# Fitting a two-helix face to a CinA family protein

This site asks a binder to cover exposed leucine and tyrosine side chains while accommodating the lysine, arginine and glutamates around them. Shielding nonpolar surface from water is favorable, but polar groups that lose their water need new partners.

The target is a CinA family protein from Adhaeribacter, possibly a single domain of it: MNTSDITRIVRKLQTSKLTVAFAESATAGMLASEIVKAKGTGTTFLGSIVTYNESVKQTLLGVKKKTLELYTAESQQVTNEMVMGLHKLLNADFSIAVTGLAETGASETDNKPVGTVFFSMFYKDKIEEFREVFEGTSENVRKQATEFIFTKMEEIYDRHF

The starting design is an 89-residue minibinder: RDRDRDRDRDDDEDRDRRRYRRYLRQLKWAFNDILEALERFDRYQKKNGGDDPELLELMLIALGYMLVKFLSLAAVLREMLRRRRRRRR

Computed backbone of the complex, before any changes:
Amino acid sequence: MNTSDITRIVRKLQTSKLTVAFAESATAGMLASEIVKAKGTGTTFLGSIVTYNESVKQTLLGVKKKTLELYTAESQQVTNEMVMGLHKLLNADFSIAVTGLAETGASETDNKPVGTVFFSMFYKDKIEEFREVFEGTSENVRKQATEFIFTKMEEIYDRHF
Amino acid sequence: RDRDRDRDRDDDEDRDRRRYRRYLRQLKWAFNDILEALERFDRYQKKNGGDDPELLELMLIALGYMLVKFLSLAAVLREMLRRRRRRRR
Repeated sequence: MNTSDITRIVRKLQTSKLTVAFAESATAGMLASEIVKAKGTGTTFLGSIVTYNESVKQTLLGVKKKTLELYTAESQQVTNEMVMGLHKLLNADFSIAVTGLAETGASETDNKPVGTVFFSMFYKDKIEEFREVFEGTSENVRKQATEFIFTKMEEIYDRHF
Repeated sequence: RDRDRDRDRDDDEDRDRRRYRRYLRQLKWAFNDILEALERFDRYQKKNGGDDPELLELMLIALGYMLVKFLSLAAVLREMLRRRRRRRR
């Protein structure tokens, strides 16, 4: 994991007095574990909510049961609802949600293979959506998704500052 | 002749091509996701004997997001066309 990228974005958030929060599924707490490696997280990082099971997505983040039925848990639509629920709950400046298929046994298809990860990044009343297919083991997929989040968060920051 | 300008133009074309390919891939993925959701919606209606206003609303929202993605691709294509027209002058 590239700590210098994390340190750079955390320092930017600190300088601008901005906060960040996560809603995790497949990353299973890795976003929280990685961001606290950077100095300055005490004033910038609010926390992470790990909604691994579908029922926890509904209970904690208000994801609609019918959205889960229509699109599956690993979808842009569910990830968008996760990020909005996270924002309502924690009111961070950056709210970031992630779902995905780190291993077999879920909703994979030819169009949505193992390694597919969906991202929703909310800042200033706008969601930015991302979808990627990462290669490797389940751990490699989670690491790449984590790196992607910090890279994209900095790109969003640089566009506004 | 300005060689720095020619190199910057080649880099811009490569960046445009990569951006177009990314948008096209994302559009294809989103379109197929919506097709799968429509099939699930159709099966749900047959199984439950009617429409469900909440499911209909969710499908309309998804179709609206697809429209935005098509407009984004169109913007990329217009920018690429504008640059090619300028080069020929």

All structures and binding effects here are computed predictions, plausible but unmeasured. Each mutant is compared with the parent, meaning the best design so far. Swaps always refer to binder residues.

## Around target Leu70, Tyr71 and Arg131

The first mutant is D33F/A37L, on helix 1. Asp33 forms a salt bridge with target Arg131 and a hydrogen bond with target Asn111, while Ala37 rests against target Leu70 and Tyr71. The mutant is inferior by the score and cannot be placed reliably on the target. Phenylalanine can make neither polar interaction, a likely cost, though the leucine may also contribute.

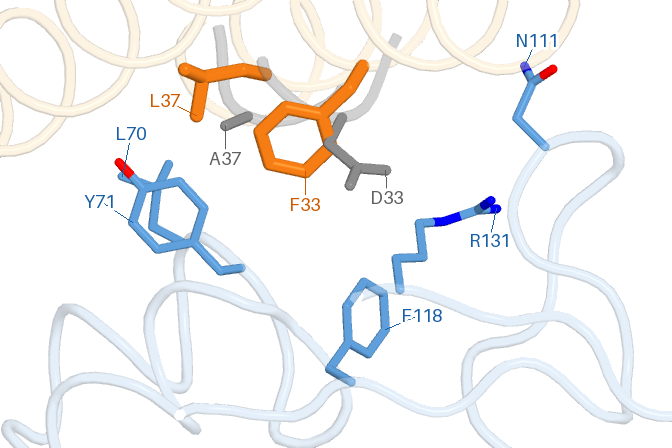
D33F/A37L near target Leu70, Tyr71, Asn111 and Arg131, with old side chains gray, new ones orange and target residues blue. Each close-up shows one of several predicted models, with close polar atoms joined by dashes; the text goes by what most predictions agree on, which may be fewer bonds.

A62M lengthens a helix 2 alanine that lies against target Tyr71. By the score it is level with the parent, which stays. Its binding position is uncertain, so whether the methionine finds extra surface is unknown.

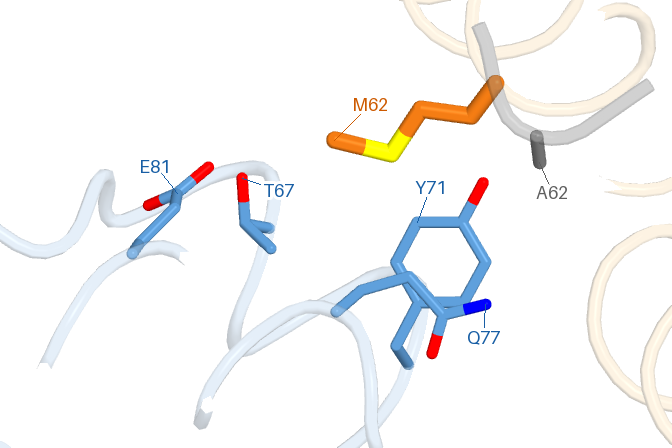
A62M beside target Thr67, Tyr71, Gln77 and Glu81.

In Q26E/E36N, the binder gives up Gln26, hydrogen-bonded to the backbone of target Arg131, and Glu36, which grazes target Thr109 and Asn111. This pair is inferior by the score, with no dependable pose. Glutamate lacks glutamine's hydrogen-bond donor and asparagine has less reach than glutamate, so either swap could be responsible.

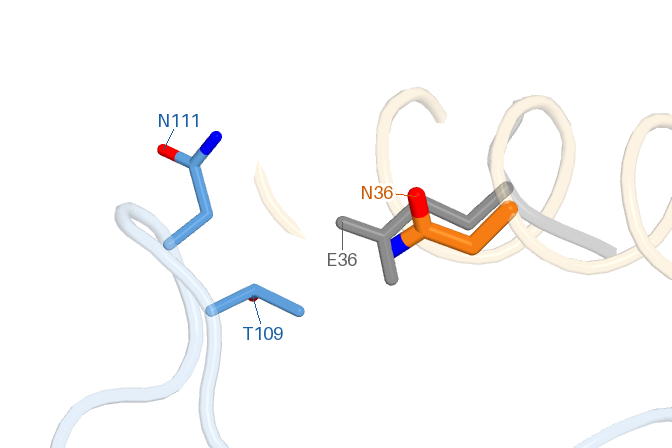
E36N near target Thr109 and Asn111.

R40N shortens an arginine that leans on target Leu70. The result is inferior by the score, and its placement is unresolved. Arginine's long carbon stem can cover a leucine, which a short, polar asparagine probably does less well.

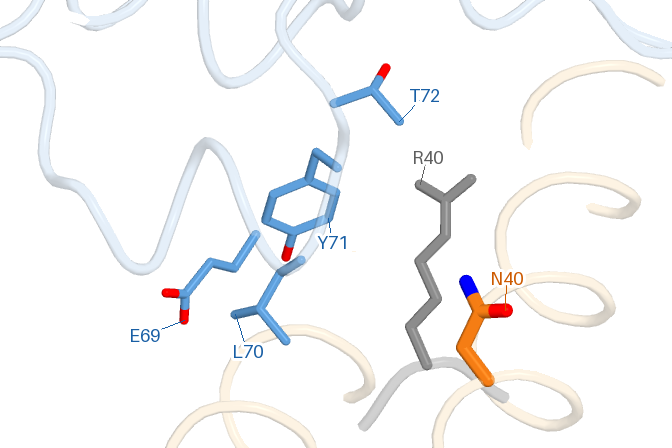
R40N with target Glu69, Leu70, Tyr71 and Thr72.

## The edge at target Lys66 and Glu69

L58H replaces a helix 2 leucine that touches target Lys66 and makes a backbone hydrogen bond with target Tyr71. Superior by the score, this mutant becomes the parent. His58 settles against target Leu70, while binder Asp52 loses its close packing with Lys66 but keeps their salt bridge. A ring that is both flat and polar may suit this border between nonpolar and charged surface.

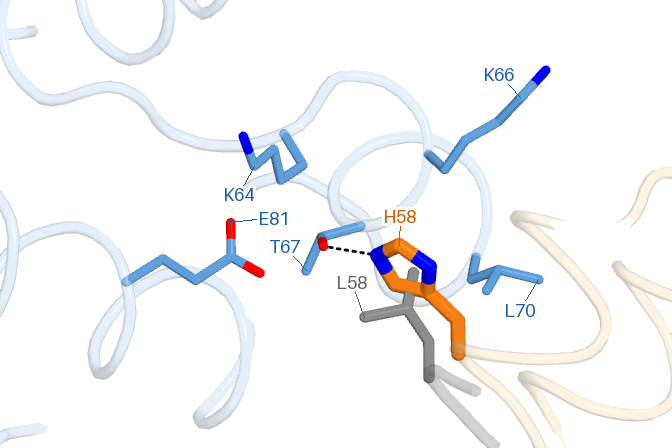
L58H among target Lys64, Lys66, Thr67, Leu70 and Glu81.

Y44N removes a tyrosine that only brushes target Glu69. It proves inferior by the score. Asn44 finds no lasting partner, and farther along the helix, binder Gln26 loses its bond to the target's Arg131 backbone and binder Trp29 leaves target Val133. The tyrosine may help position the whole helix, since its own slight contact explains little.

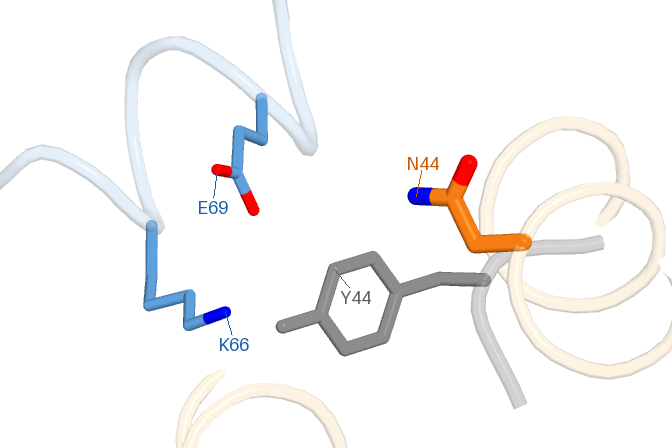
Y44N near target Lys66 and Glu69.

D52P/A62S alters the loop aspartate paired with target Lys66 and the alanine now just skimming target Tyr71. The mutant is far inferior by the score, and no trustworthy complex emerges. Proline removes the charge and constrains the loop, while serine is less favorable in a helix than alanine. Their separate costs are unknown.

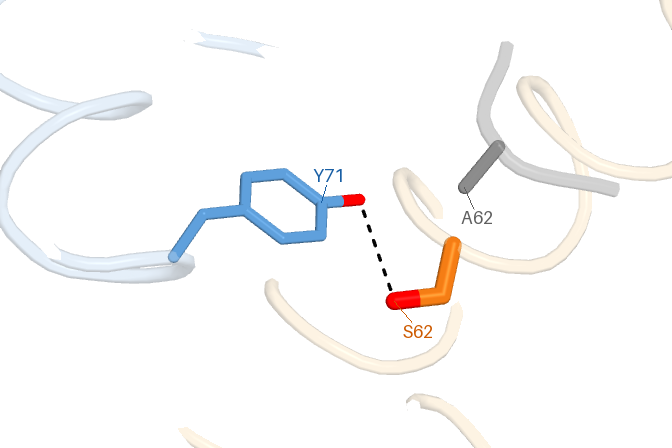
A62S beside target Tyr71.

## The polar side, from target Thr109 to Arg131

W29Q/D33F changes the tryptophan lying over target Arg131 and Val133, together with the aspartate bonded to target Arg131 and Asn111. By the score this is far inferior, and its docking is uncertain. Arg131 would lose both an aromatic cover and a counter-charge, which plausibly explains the size of the drop.

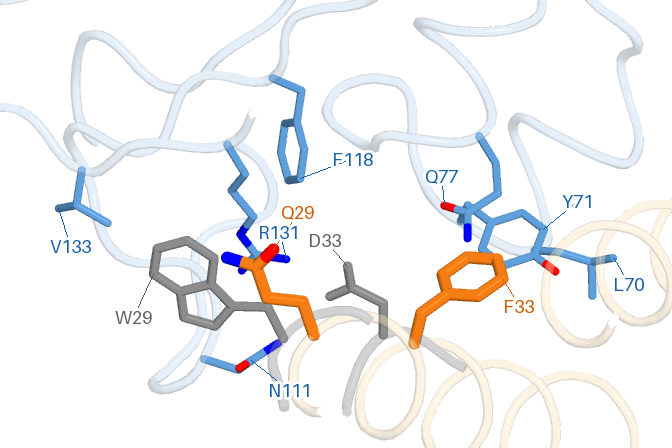
W29Q/D33F laid onto the parent's pose, with target Tyr71, Asn111, Arg131 and Val133.

Next, E36L/K69R replaces binder Glu36, now hydrogen-bonded to target Thr109, and binder Lys69, which forms a salt bridge with target Glu129. The mutant is far inferior by the score and lacks a well-defined pose. Leucine cannot accept the hydrogen bond, and arginine keeps the charge but changes its shape and reach.

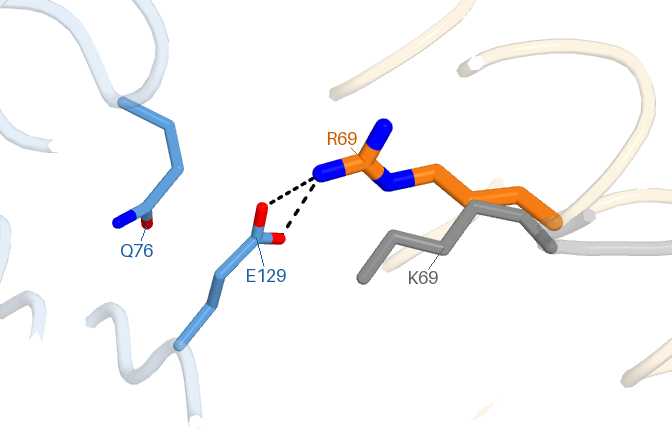
K69R near target Gln76 and Glu129.

E36Q/K69R revisits the same contacts with target Thr109 and Glu129, this time with an amide at position 36. It too is far inferior by the score, with unreliable placement. Glutamine can still hydrogen-bond, so the glutamate's charge may matter, or the shared K69R may be costly in both mutants.

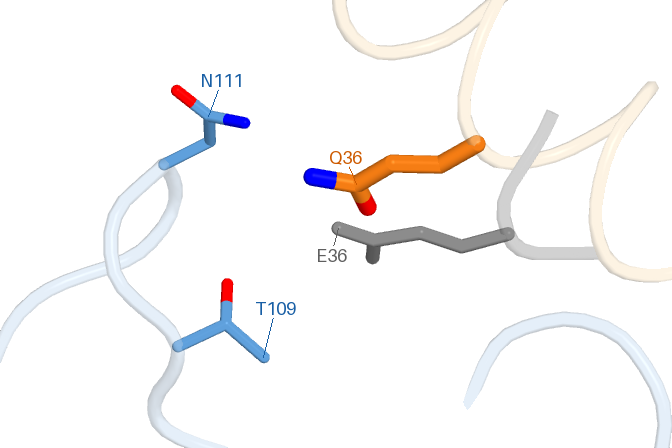
E36Q near target Thr109 and Asn111.

## Target Tyr71 and its flanks

A37M/M66D swaps the alanine against target Leu70 and Tyr71, plus a helix 2 methionine with no persistent target partner. The mutant is far superior by the score and takes over as parent. Met37 covers the same two residues, while Asp66 nestles against Tyr71 and hydrogen-bonds to it and to target Gln77. Binder Arg40 gains a bond to the backbone of target Glu69 and contact with target Thr72, and binder Phe41 reaches Leu70.

In exchange, binder Gln26 and Asn32 lose their hydrogen bonds, and binder Tyr65 leaves target Glu129. Fuller nonpolar cover and new polar partners for Tyr71 probably outweigh these losses, but neither swap can be credited alone.

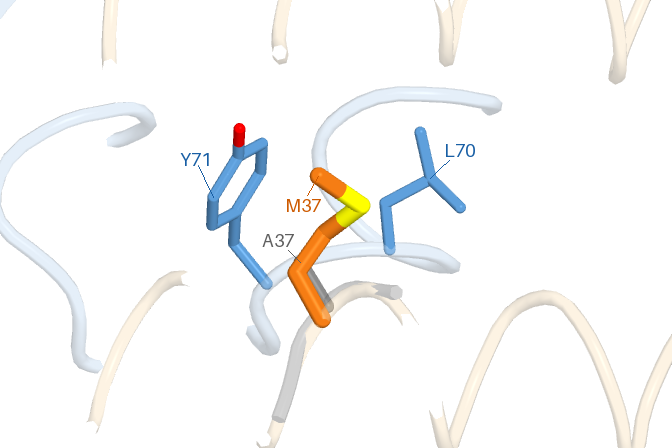
A37M against target Leu70 and Tyr71.

W29K/Y44N replaces the aromatic residues that rest on target Arg131 and Glu69, respectively. It comes out inferior by the score. Lys29 still touches Arg131 but brings a like charge close to it, a probable penalty. Asn44 bonds to the Glu69 backbone, and binder Glu36 and Met59 gain packing with target Thr109 and Leu70, evidently without compensating. Y44N was unfavorable alone, so the lysine may not bear all the blame.

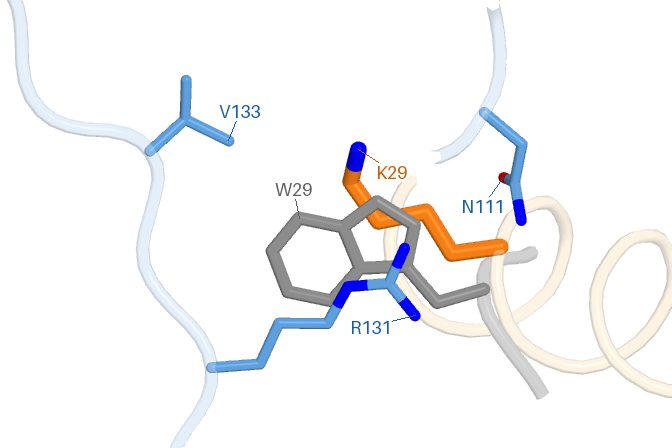
W29K with target Asn111, Arg131 and Val133.

N32L/D33W puts nonpolar side chains in place of Asn32, which touches target Asn111, and Asp33, the partner of target Asn111 and Arg131. This mutant is far inferior by the score, and the model cannot settle its position. As with phenylalanine at 33, a large ring likely substitutes poorly for the carboxylate, although aspartate is never replaced alone.

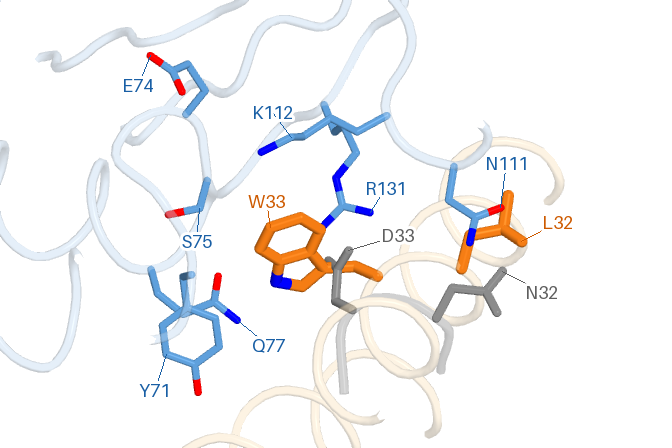
N32L/D33W near target Tyr71, Gln77, Asn111 and Arg131.

## The helix faces over target Lys66 and Leu70

E36Y/F41L changes the glutamate that bonds to target Thr109 and touches Asn111, along with the phenylalanine on target Leu70. By the score it is far inferior, with no credible pose. Tyrosine may be too bulky for the polar site, and leucine may cover Leu70 less fully.

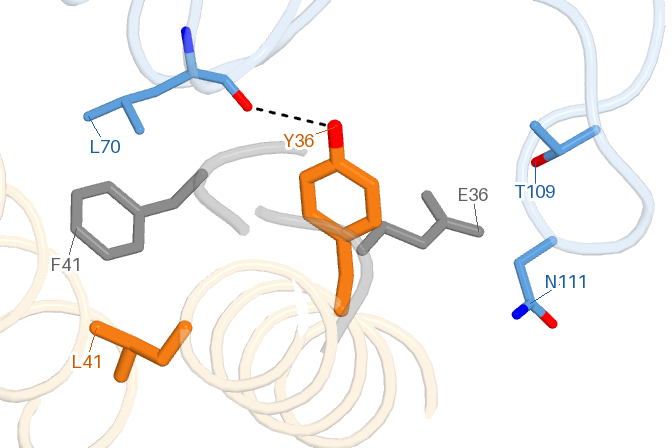
E36Y/F41L with target Leu70, Thr109 and Asn111.

In E54V/L55I, the original glutamate makes only glancing contact with target Lys66, while the leucine lies against target Lys66 and Leu70. The mutant is far inferior by the score, and its arrangement on the target is unclear. Both new side chains branch at the beta carbon, which may unsettle the helix, and valine also removes a negative charge near the lysine.

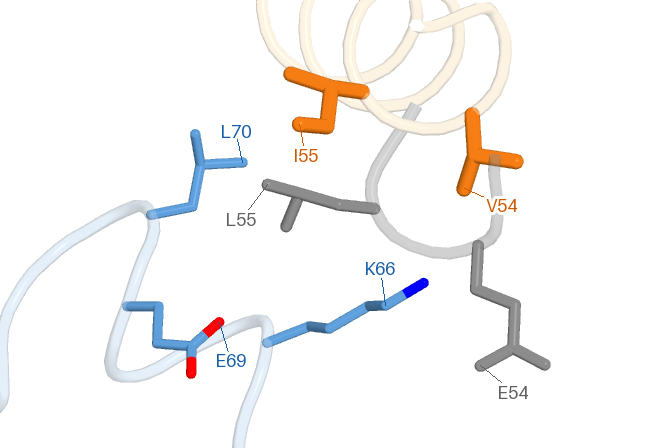
E54V/L55I near target Lys66, Glu69 and Leu70.

L24K/A62M combines a swap at a leucine with no regular target contact and one at the alanine against target Tyr71. It is superior by the score and becomes the parent. Lys24 also stays clear of the target, whereas Met62 spans target Tyr71 and Gln77. Binder Glu36 and Met59 gain packing with target Thr109 and Leu70, and binder His58 loses contact with target Lys64. Because A62M alone made no appreciable difference earlier, the gain may depend on the intervening swaps or on an indirect effect of Lys24.

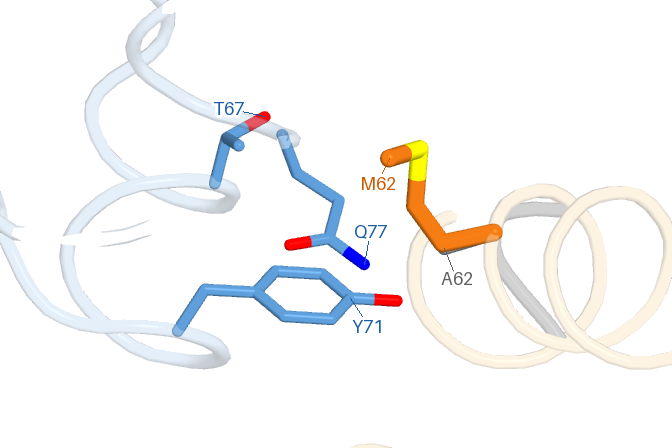
A62M beside target Thr67, Tyr71 and Gln77.

M37Y exchanges the methionine over target Leu70 and Tyr71 for an aromatic ring. The mutant is far inferior by the score. Tyr37 touches both residues and binder Asn32 regains its bond to target Asn111, but three other binder contacts go: Glu36 packing with target Thr109, Arg40 bonding to the target's Glu69 backbone, and Leu55 touching Leu70. The rigid ring probably displaces neighbors that a flexible methionine accommodates.

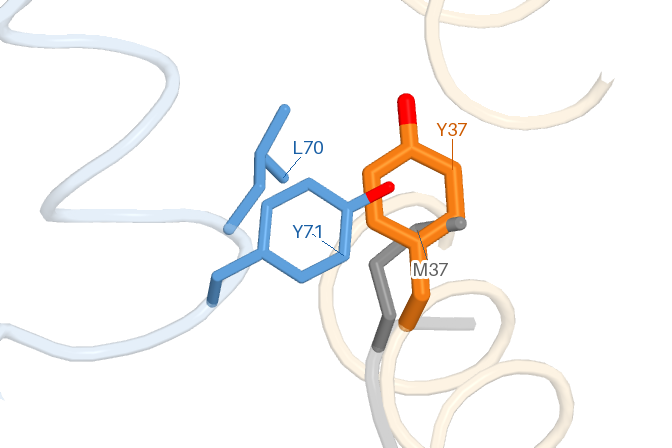
M37Y against target Leu70 and Tyr71.

## What this target wants

The best design carries L24K/A37M/L58H/A62M/M66D. It is far superior to the start by the score, and its interface is predicted with confidence.

Its sequence is: RDRDRDRDRDDDEDRDRRRYRRYKRQLKWAFNDILEMLERFDRYQKKNGGDDPELLEHMLIMLGYDLVKFLSLAAVLREMLRRRRRRRR

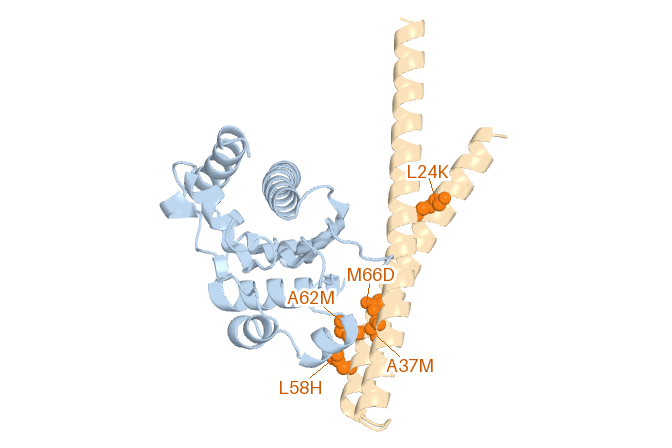
The final complex, with the target pale blue, the binder pale orange and side chains that differ from the start as orange spheres.

The predictions favor close, adaptable cover over target Leu70 and Tyr71. Binder Met37 touches both, and Met62 extends across Tyr71 to target Gln77. Binder Phe41, Leu55, Met59 and the stem of Arg40 surround Leu70, with Tyr44 alongside on target Glu69. At the border, binder His58 combines packing with a hydrogen bond to target Thr67.

Around this patch they favor matched polar partners: binder Asp66 for target Tyr71 and Gln77, Asp33 for target Arg131 and Asn111, Glu36 for target Thr109, Glu54 for target Lys66, and Lys69 for target Glu129. Binder Trp29 adds an aromatic face over Arg131.

The predictions most directly disfavor tyrosine at binder position 37 and asparagine at 40 or 44. Paired swaps give weaker grounds for avoiding aromatics at 33, positive charge at 29, replacement of Glu36, arginine at 69, proline at 52, and beta-branched residues at 54 and 55.